The binder covered a surface formed mainly by the target's β-strands, with a neighbouring helix along one side. A binder strand paired with one of these strands through backbone hydrogen bonds, while the binder's first helix lay across the nearby side chains. The target was an HPr-rel-A system PqqD family peptide chaperone from an unclassified Thioalkalivibrio, and the binder was a 63-residue minibinder.

Target sequence: MSDNALQIVQGVHLRQCGEQWAAFHVGTGDTHLLDAVAGEILHCLRERGPLRRSDLSDCLEWDDAGGGPLAEWVAALLNHRLIREHVECLRGNAD

Starting binder sequence: SRLERLKELKKLFELAEKIMKENPNSKSRTIIQGPETIEFNTMEEVKKLKKEVEERIKEAENQ

Predicted complex (target, then binder):
């Protein structure tokens, strides 16, 4: 299973609006209105840079009982191109 | 809870109204609430959806 690091897409601008957030993608002109959890995911990735799902889960202190699997939230954000997988090239382990 | 999610959704539609007034020329507009998404295009659509959510909140509070 791939655990590539996740990162916020370049060109996405976040604005916190109370507990909710707005994300504007300057490249596409798309506007996304986000619940608090989706916004905190994007905010965390913006502040801390690329994070694997496990590190993101730790950063957010994710509670499966409250929100269900983090993977579903991540999938939605990937589908809307607000985050992307940072695909590392195959590691040069030839050495 | 369901009631908390509905109240959150109402706040998201209120934000949608505000954002549409500030940025009338966005190419597309989406609400993301958890794994669910809602697309909308017009202020009339937002106001209709917000009213429906308000009615569902009243129903949930009366149970």
């Amino acid at each position: 299973m791939s655990d590539n690091a996740l990162q916020i897409v370049q060109g996405v601008h976040l604005r916190q609006c109370g507990e909710q957030w707005a994300a504007f993608h300057v490249g596409t002109g798309d506007t996304h209105l986000l619940d608090a959890v989706a916004g905190e995911i994007l905010h965390c990735l913006r502040e801390r840079g690329p994070l694997r799902r496990s590190d993101l889960s730790d950063c957010l202190e994710w509670d499966d009982a409250g929100g269900g699997p983090l993977a579903e939230w991540v999938a939605a954000l990937l589908n809307h191109r607000l985050i992307r997988e940072h695909v590392e090239c195959l590691r040069g382990n030839a050495d | 809870s369901r009631l908390e999610r509905l109240k959150e959704l109402k706040k998201l539609f209120e934000l949608a109204e505000k954002i549409m007034k500030e940025n009338p020329n966005s190419k597309s507009r989406t609400i993301i609430q958890g794994p669910e998404t809602i697309e909308f295009n017009t202020m009339e659509e937002v106001k209709k959806l917000k009213k429906e959510v308000e009615e569902r909140i009243k129903e949930a509070e009366n149970q």

Every structure described here, and every gain, loss or lack of change, was computed rather than measured. Each candidate was made by mutating the current lead, the best binder up to that point, beginning with the starting design.

## Candidate 1: Lys27→His and Thr37→Ala

Lys27, in the loop after the binder's first helix, rested against target Gly29 and shared a backbone hydrogen bond with it. Thr37, in the binder's second strand, touched target His80. The modelled interaction got weaker.

His27 kept the hydrogen bond but lost the packing, Ala37 still reached target His80, and binder Phe40 lost contact with target Leu33. Looser packing may explain the decline, though either mutation could have caused it.

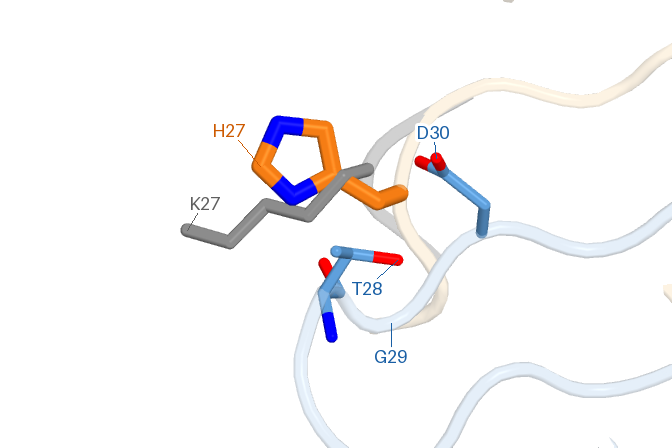
Lys27→His near target Thr28, Gly29 and Asp30, with the old side chain in gray, the new one in orange and target residues in blue. Only one of the repeated predictions is pictured each time, with dashes for its possible hydrogen bonds; the text counts only contacts that most of the models share.

## Candidate 2: Leu12→Arg

Leu12, on the binder's first helix, nestled against target Gln20, Leu33, Leu34 and Asp35. With arginine there, the modelled interaction became much weaker.

The binder could no longer be placed reliably. A long, charged side chain probably suited this partly hydrophobic site poorly, even with the target's acidic Asp35 nearby.

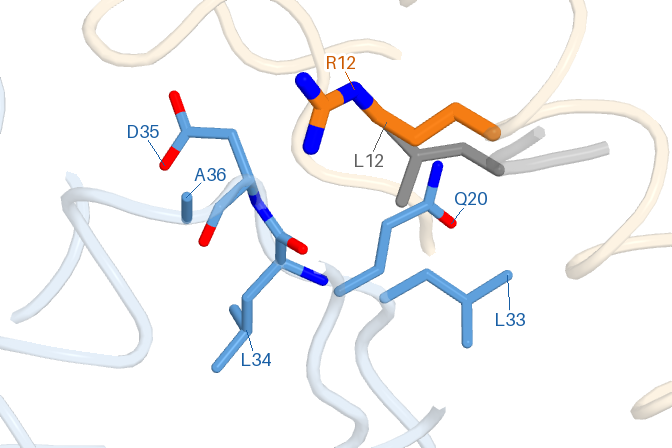
Leu12→Arg beside target Gln20, Leu33, Leu34 and Asp35.

## Candidate 3: Leu12→Ile and Lys27→Tyr

These mutations replaced the same leucine, which spanned target Gln20 and Leu33 to Asp35, and the lysine bonded to target Gly29. The modelled interaction weakened sharply.

Ile12 no longer reached target Leu34, and Tyr27 touched target Gly29 without the backbone hydrogen bond. Isoleucine branches closer to the backbone than leucine and may have fitted less well, but the lost bond was also a plausible cause.

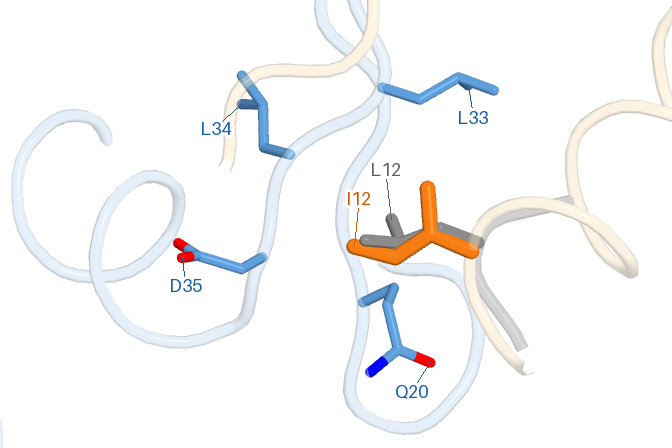
Leu12→Ile with target Gln20, Leu33, Leu34 and Asp35.

## Candidate 4: Arg29→Tyr

Arg29, in the binder's first strand, only grazed target Thr31. The modelled interaction got stronger, and this candidate became the current lead.

Tyr29 settled against target Thr31, probably because a flat ring offered a firmer surface than flexible arginine. Binder Ala16 and Ile19 gained contacts with target Leu33 and Ala22, respectively, while binder Glu8 and Phe40 stopped packing against target Asp35 and Leu33.

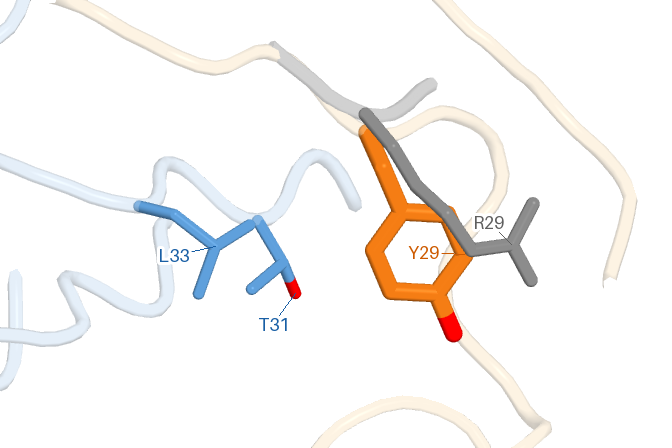
Arg29→Tyr next to target Thr31 and Leu33.

## Candidate 5: Lys11→Arg and Ile19→Val

On the binder's first helix, Lys11 brushed target Gln20, and Ile19 lay against target Ala22, Phe24 and Leu33. The pair strengthened the modelled interaction, so both joined Tyr29 in the current lead.

Arg11 made the same marginal contact as lysine, while Val19 kept target Phe24 and Leu33 but lost Ala22. These contacts did not explain the gain, and neither mutation could be credited alone.

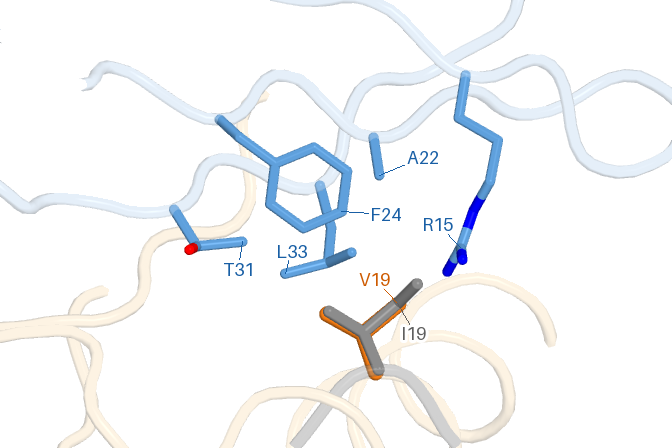
Ile19→Val among target Ala22, Phe24 and Leu33.

## Candidate 6: Arg2→Glu and Tyr29→Trp

Binder Arg2 had no lasting contact with the target, whereas Tyr29 leaned on target Thr31. The modelled interaction stayed about the same, and the current lead was kept.

Trp29 reached target Leu33 as well as Thr31, and binder Ser26 added hydrogen bonds to the backbone of target Gly29 and Thr31. A larger ring seemed acceptable, but the extra contacts brought no net benefit.

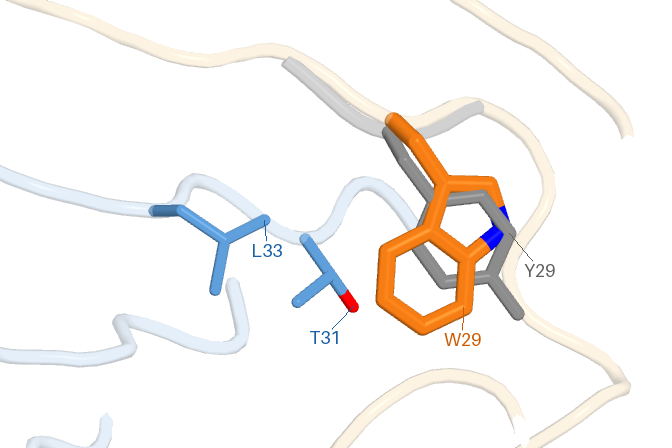
Tyr29→Trp beside target Thr31 and Leu33.

## Candidate 7: Gln33→Asn

In the current lead, Gln33 of the first strand made only glancing contact with target Asp35. Shortening it left the modelled interaction essentially unchanged, and the mutation was not kept.

Asn33 remained just as peripheral. Binder Arg5 gained a salt bridge to target Asp35, and binder Glu8 engaged target Gln20 and Asp35, but binder Thr30 lost its hydrogen bond to target His32. These shifts may have cancelled out.

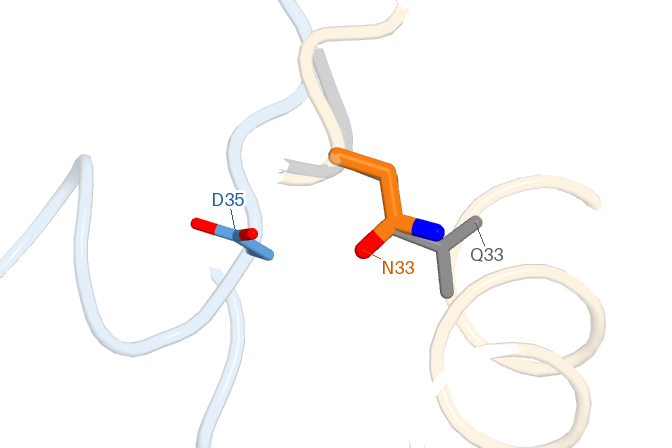
Gln33→Asn near target Asp35.

## Candidate 8: Glu22→Phe and Gly34→Ser

Glu22, on the binder's first helix, formed a salt bridge with target Arg15. Gly34, in the loop after the first strand, hydrogen-bonded through its backbone to target Asp35. The modelled interaction held steady, and neither mutation was adopted.

Both polar contacts disappeared, but Phe22 met target Phe24 and Ser34 met target Trp73. This packing may have compensated, along with new hydrogen bonds from binder Asn23 and Ser26 around target Thr31.

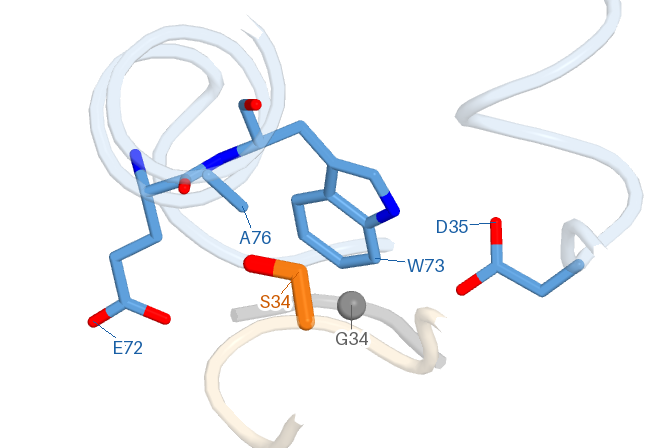
Gly34→Ser with target Asp35, Glu72, Trp73 and Ala76.

## Candidate 9: Leu12→Met and Glu22→Val

Binder Leu12 sat against target Gln20 and Leu33 to Asp35, and Glu22 paired with target Arg15. There was little change in the modelled interaction, so the current lead stood.

Met12 kept leucine's partners except target Leu33, while Val22 made no stable contact. Flexible, hydrophobic methionine apparently could stand in for leucine, and the salt bridge again looked dispensable.

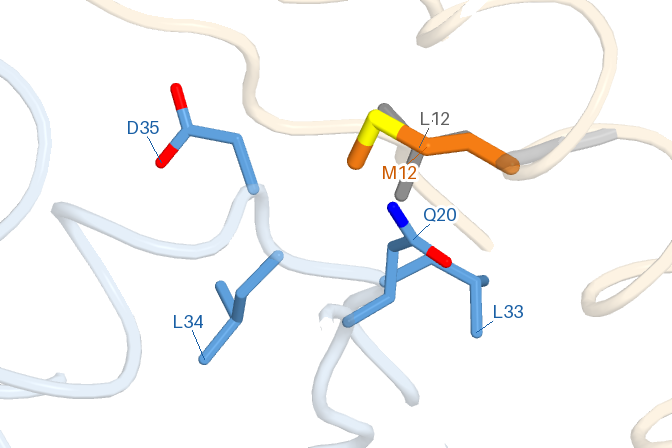
Leu12→Met beside target Gln20, Leu33, Leu34 and Asp35.

## Candidate 10: Ser26→Trp and Lys27→Arg

In the binder's loop, Ser26 hydrogen-bonded to target Thr31, and Lys27 held target Gly29 through its backbone. Replacing both made the modelled interaction much weaker.

Trp26 spread over target Phe24, His25, Val26, Gly29 and Asp30, but Arg27 only skimmed target Thr28 and Gly29. The original hydrogen bonds were gone, suggesting that the loop had been pushed out of position.

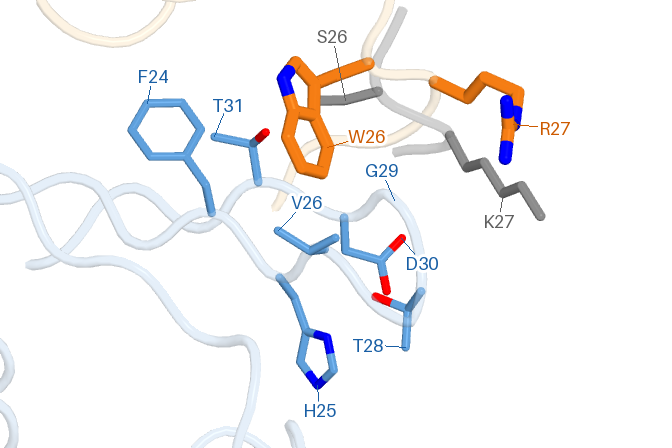
Ser26→Trp and Lys27→Arg with target Phe24 to Val26 and Thr28 to Thr31.

## Candidate 11: Tyr29→His and Ile32→Val

Binder Tyr29 covered target Thr31. Further along the strand, Ile32 touched target His32, Leu34 and His80, while its backbone paired with target Leu33 and Asp35. A much weaker modelled interaction resulted.

His29 still met target Thr31. Val32 preserved the backbone pairing but lost target His32 and His80, so it may have been too short, although the smaller, more polar ring at position 29 could also have mattered.

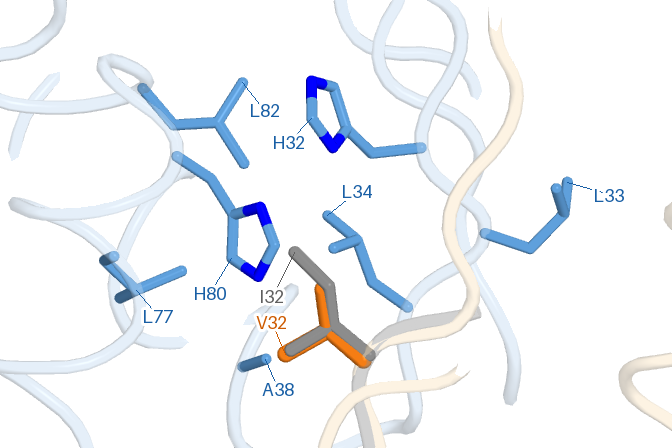
Ile32→Val among target His32, Leu33, Leu34 and His80.

## Candidate 12: Ser26→His

Here the only residue changed was the serine that hydrogen-bonded to target Thr31. The modelled interaction got far weaker.

His26 also bonded to target Thr31 and touched target Phe24. However, binder Asn23 and Lys27 lost their packing with target Phe24 and Gly29, and binder Thr30 lost its bond to target His32. The ring probably crowded its neighbours away.

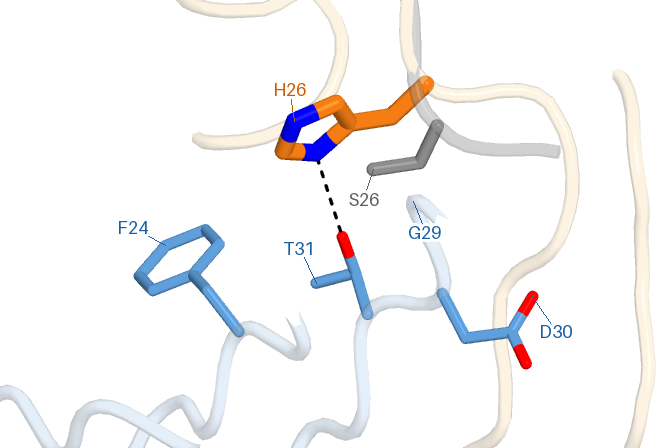
Ser26→His near target Phe24, Gly29, Asp30 and Thr31.

## Candidate 13: Leu15→Met and Ser26→Gln

Leu15, on the binder's first helix, contacted target Cys17 and Leu33, while Ser26 bonded to target Thr31. Together the mutations greatly weakened the modelled interaction.

Met15 additionally reached target Gln20 and Trp21, but binder Leu12 and Ala16 came away from target Leu33. Gln26 kept the hydrogen bond and took over binder Lys27's packing against target Gly29. Crowding at position 26 was again plausible, though methionine's share remained unknown.

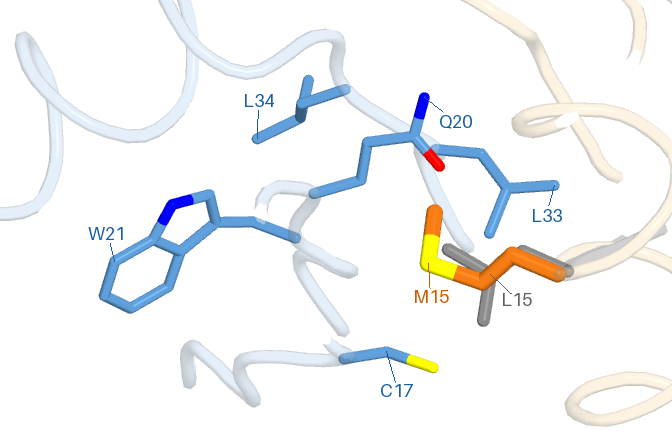
Leu15→Met with target Cys17, Gln20, Trp21 and Leu33.

## Candidate 14: Ile31→Asp

Ile31, in the binder's first strand, rested on target Leu33. Aspartate left the modelled interaction far weaker.

No trustworthy arrangement of the complex emerged. The likely cost was placing a charge against a hydrophobic side chain, and aspartate is also a poor strand former.

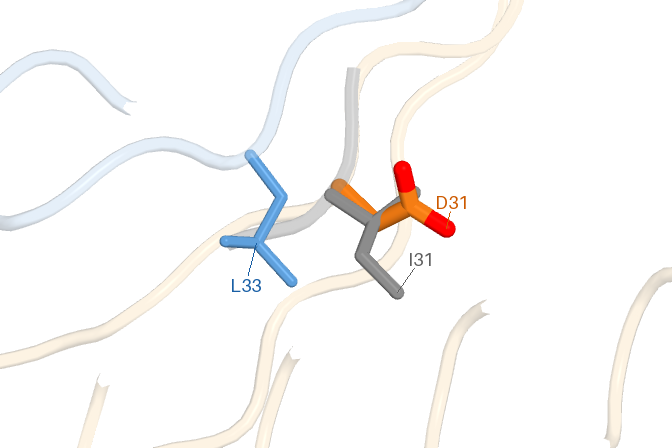
Ile31→Asp next to target Leu33.

## Candidate 15: Ser26→Trp

Tryptophan again replaced the serine bonded to target Thr31, this time with binder Lys27 intact. The modelled interaction weakened greatly.

Trp26 touched target Phe24 and Thr31 without serine's hydrogen bond. Binder Lys27 lost its hold on target Gly29, and binder Asn23 left target Phe24. Bulk at position 26 therefore seemed enough to disturb the loop.

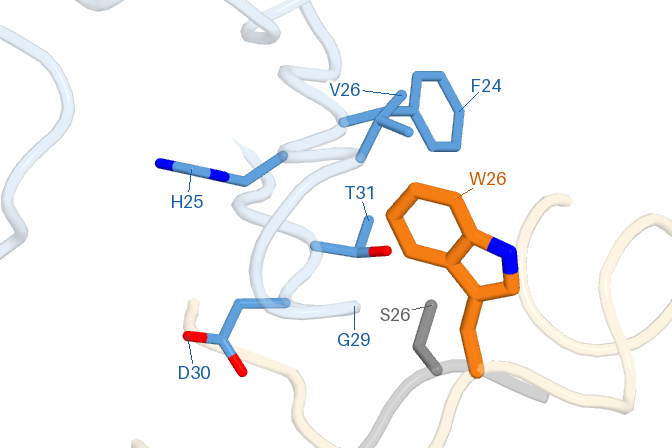
Ser26→Trp among target Phe24, Gly29, Asp30 and Thr31.

## Candidate 16: Arg11→Lys and Glu22→Pro

Binder Arg11 lightly touched target Gln20, and Glu22 made the salt bridge to target Arg15. The modelled interaction came out much weaker.

Lys11 stayed marginal, Pro22 had no consistent partner, and binder Val19 and Asn23 lost target Leu33 and Phe24, respectively. Earlier candidates had tolerated losing the salt bridge, so distortion of the helix by proline was a likelier cause, although the return to lysine may have contributed.

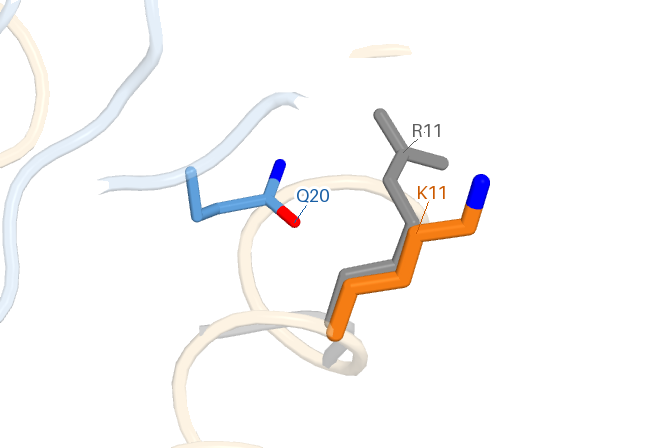
Arg11→Lys near target Gln20.

## Candidate 17: Ala16→Tyr and Tyr29→Gln

Ala16, on the binder's first helix, lay against target Leu33, and Tyr29 against target Thr31. With both replaced, the modelled interaction was far weaker.

The binder's placement was too uncertain to read contacts from. Tyrosine may have overfilled alanine's space, glutamine may have lacked the packing of a ring, or both.

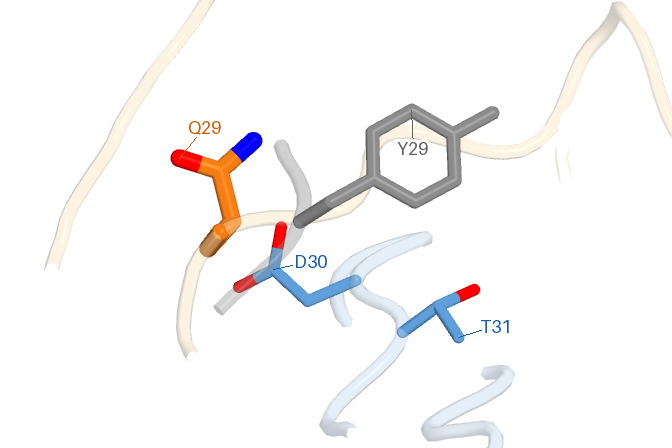
Tyr29→Gln beside target Asp30 and Thr31.

## Candidate 18: Leu15→Tyr and Gly34→Pro

Binder Leu15 touched target Cys17 and Leu33, and the backbone of Gly34 bonded to target Asp35. The modelled interaction grew stronger, and both mutations entered the current lead.

Tyr15 kept leucine's partners and added target Gln20, Trp21 and Ala22. Pro34 traded the hydrogen bond for packing against target Glu72 and Trp73, while binder Glu8 touched target Asp35 and bonded to the backbone of target Ala36. Broader coverage by the ring and a stiffer loop could each have helped, but neither mutation was tested alone.

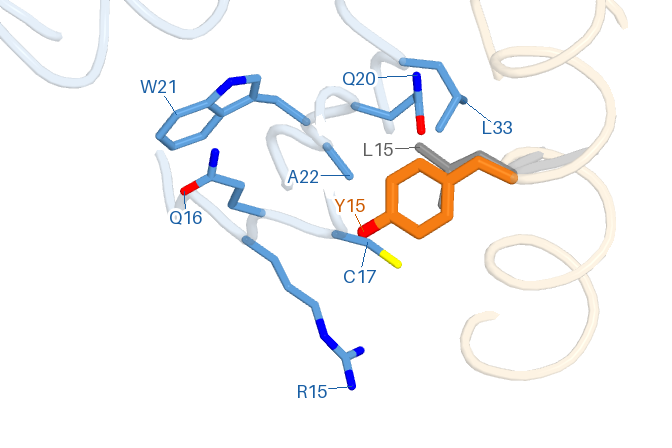
Leu15→Tyr among target Cys17, Gln20, Trp21, Ala22 and Leu33.

## The resulting design

Candidate 18 was the best overall, carrying Lys11→Arg, Leu15→Tyr, Ile19→Val, Arg29→Tyr and Gly34→Pro. Its modelled interaction was much stronger than the starting design's, and its interface was predicted with confidence.

Final binder sequence: SRLERLKELKRLFEYAEKVMKENPNSKSYTIIQPPETIEFNTMEEVKKLKKEVEERIKEAENQ

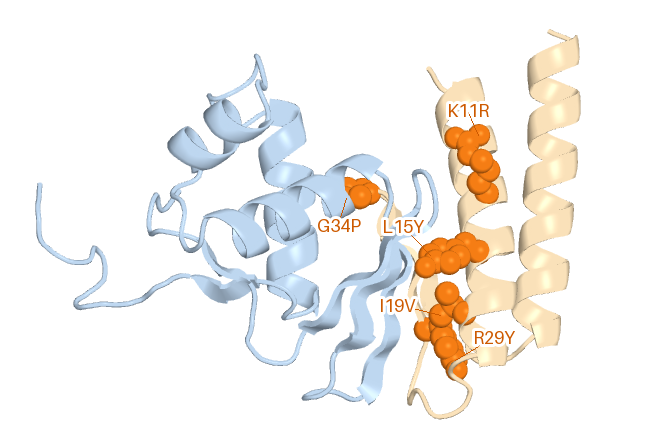
The whole final complex, with the target in pale blue, the binder in pale orange and side chains that differ from the start as orange spheres.

## What the predictions favored

The predictions favored a binder whose residues 27, 28, 30 and 32 paired their backbones with the target between Gly29 and Asp35. Around target Leu33, they favored a hydrophobic cluster of binder Leu12, Tyr15, Ala16, Val19 and Ile31, with methionine apparently tolerated at position 12. They also favored a small serine at binder position 26 and a large aromatic ring at 29, both against target Thr31.

Support for Tyr15 and Pro34, for Arg11 and Val19, and for keeping the reach of binder Ile32 toward target His32 and His80 came only from paired mutations. The salt bridge from binder Glu22 appeared optional.

The clearest things to avoid in the binder were arginine at 12, aspartate at 31 and bulky residues at 26. Proline at 22 and a large side chain at 16 were also suspect. Across these predictions, a larger side chain was of little use when its new contacts came at the expense of its neighbours' hold on the target.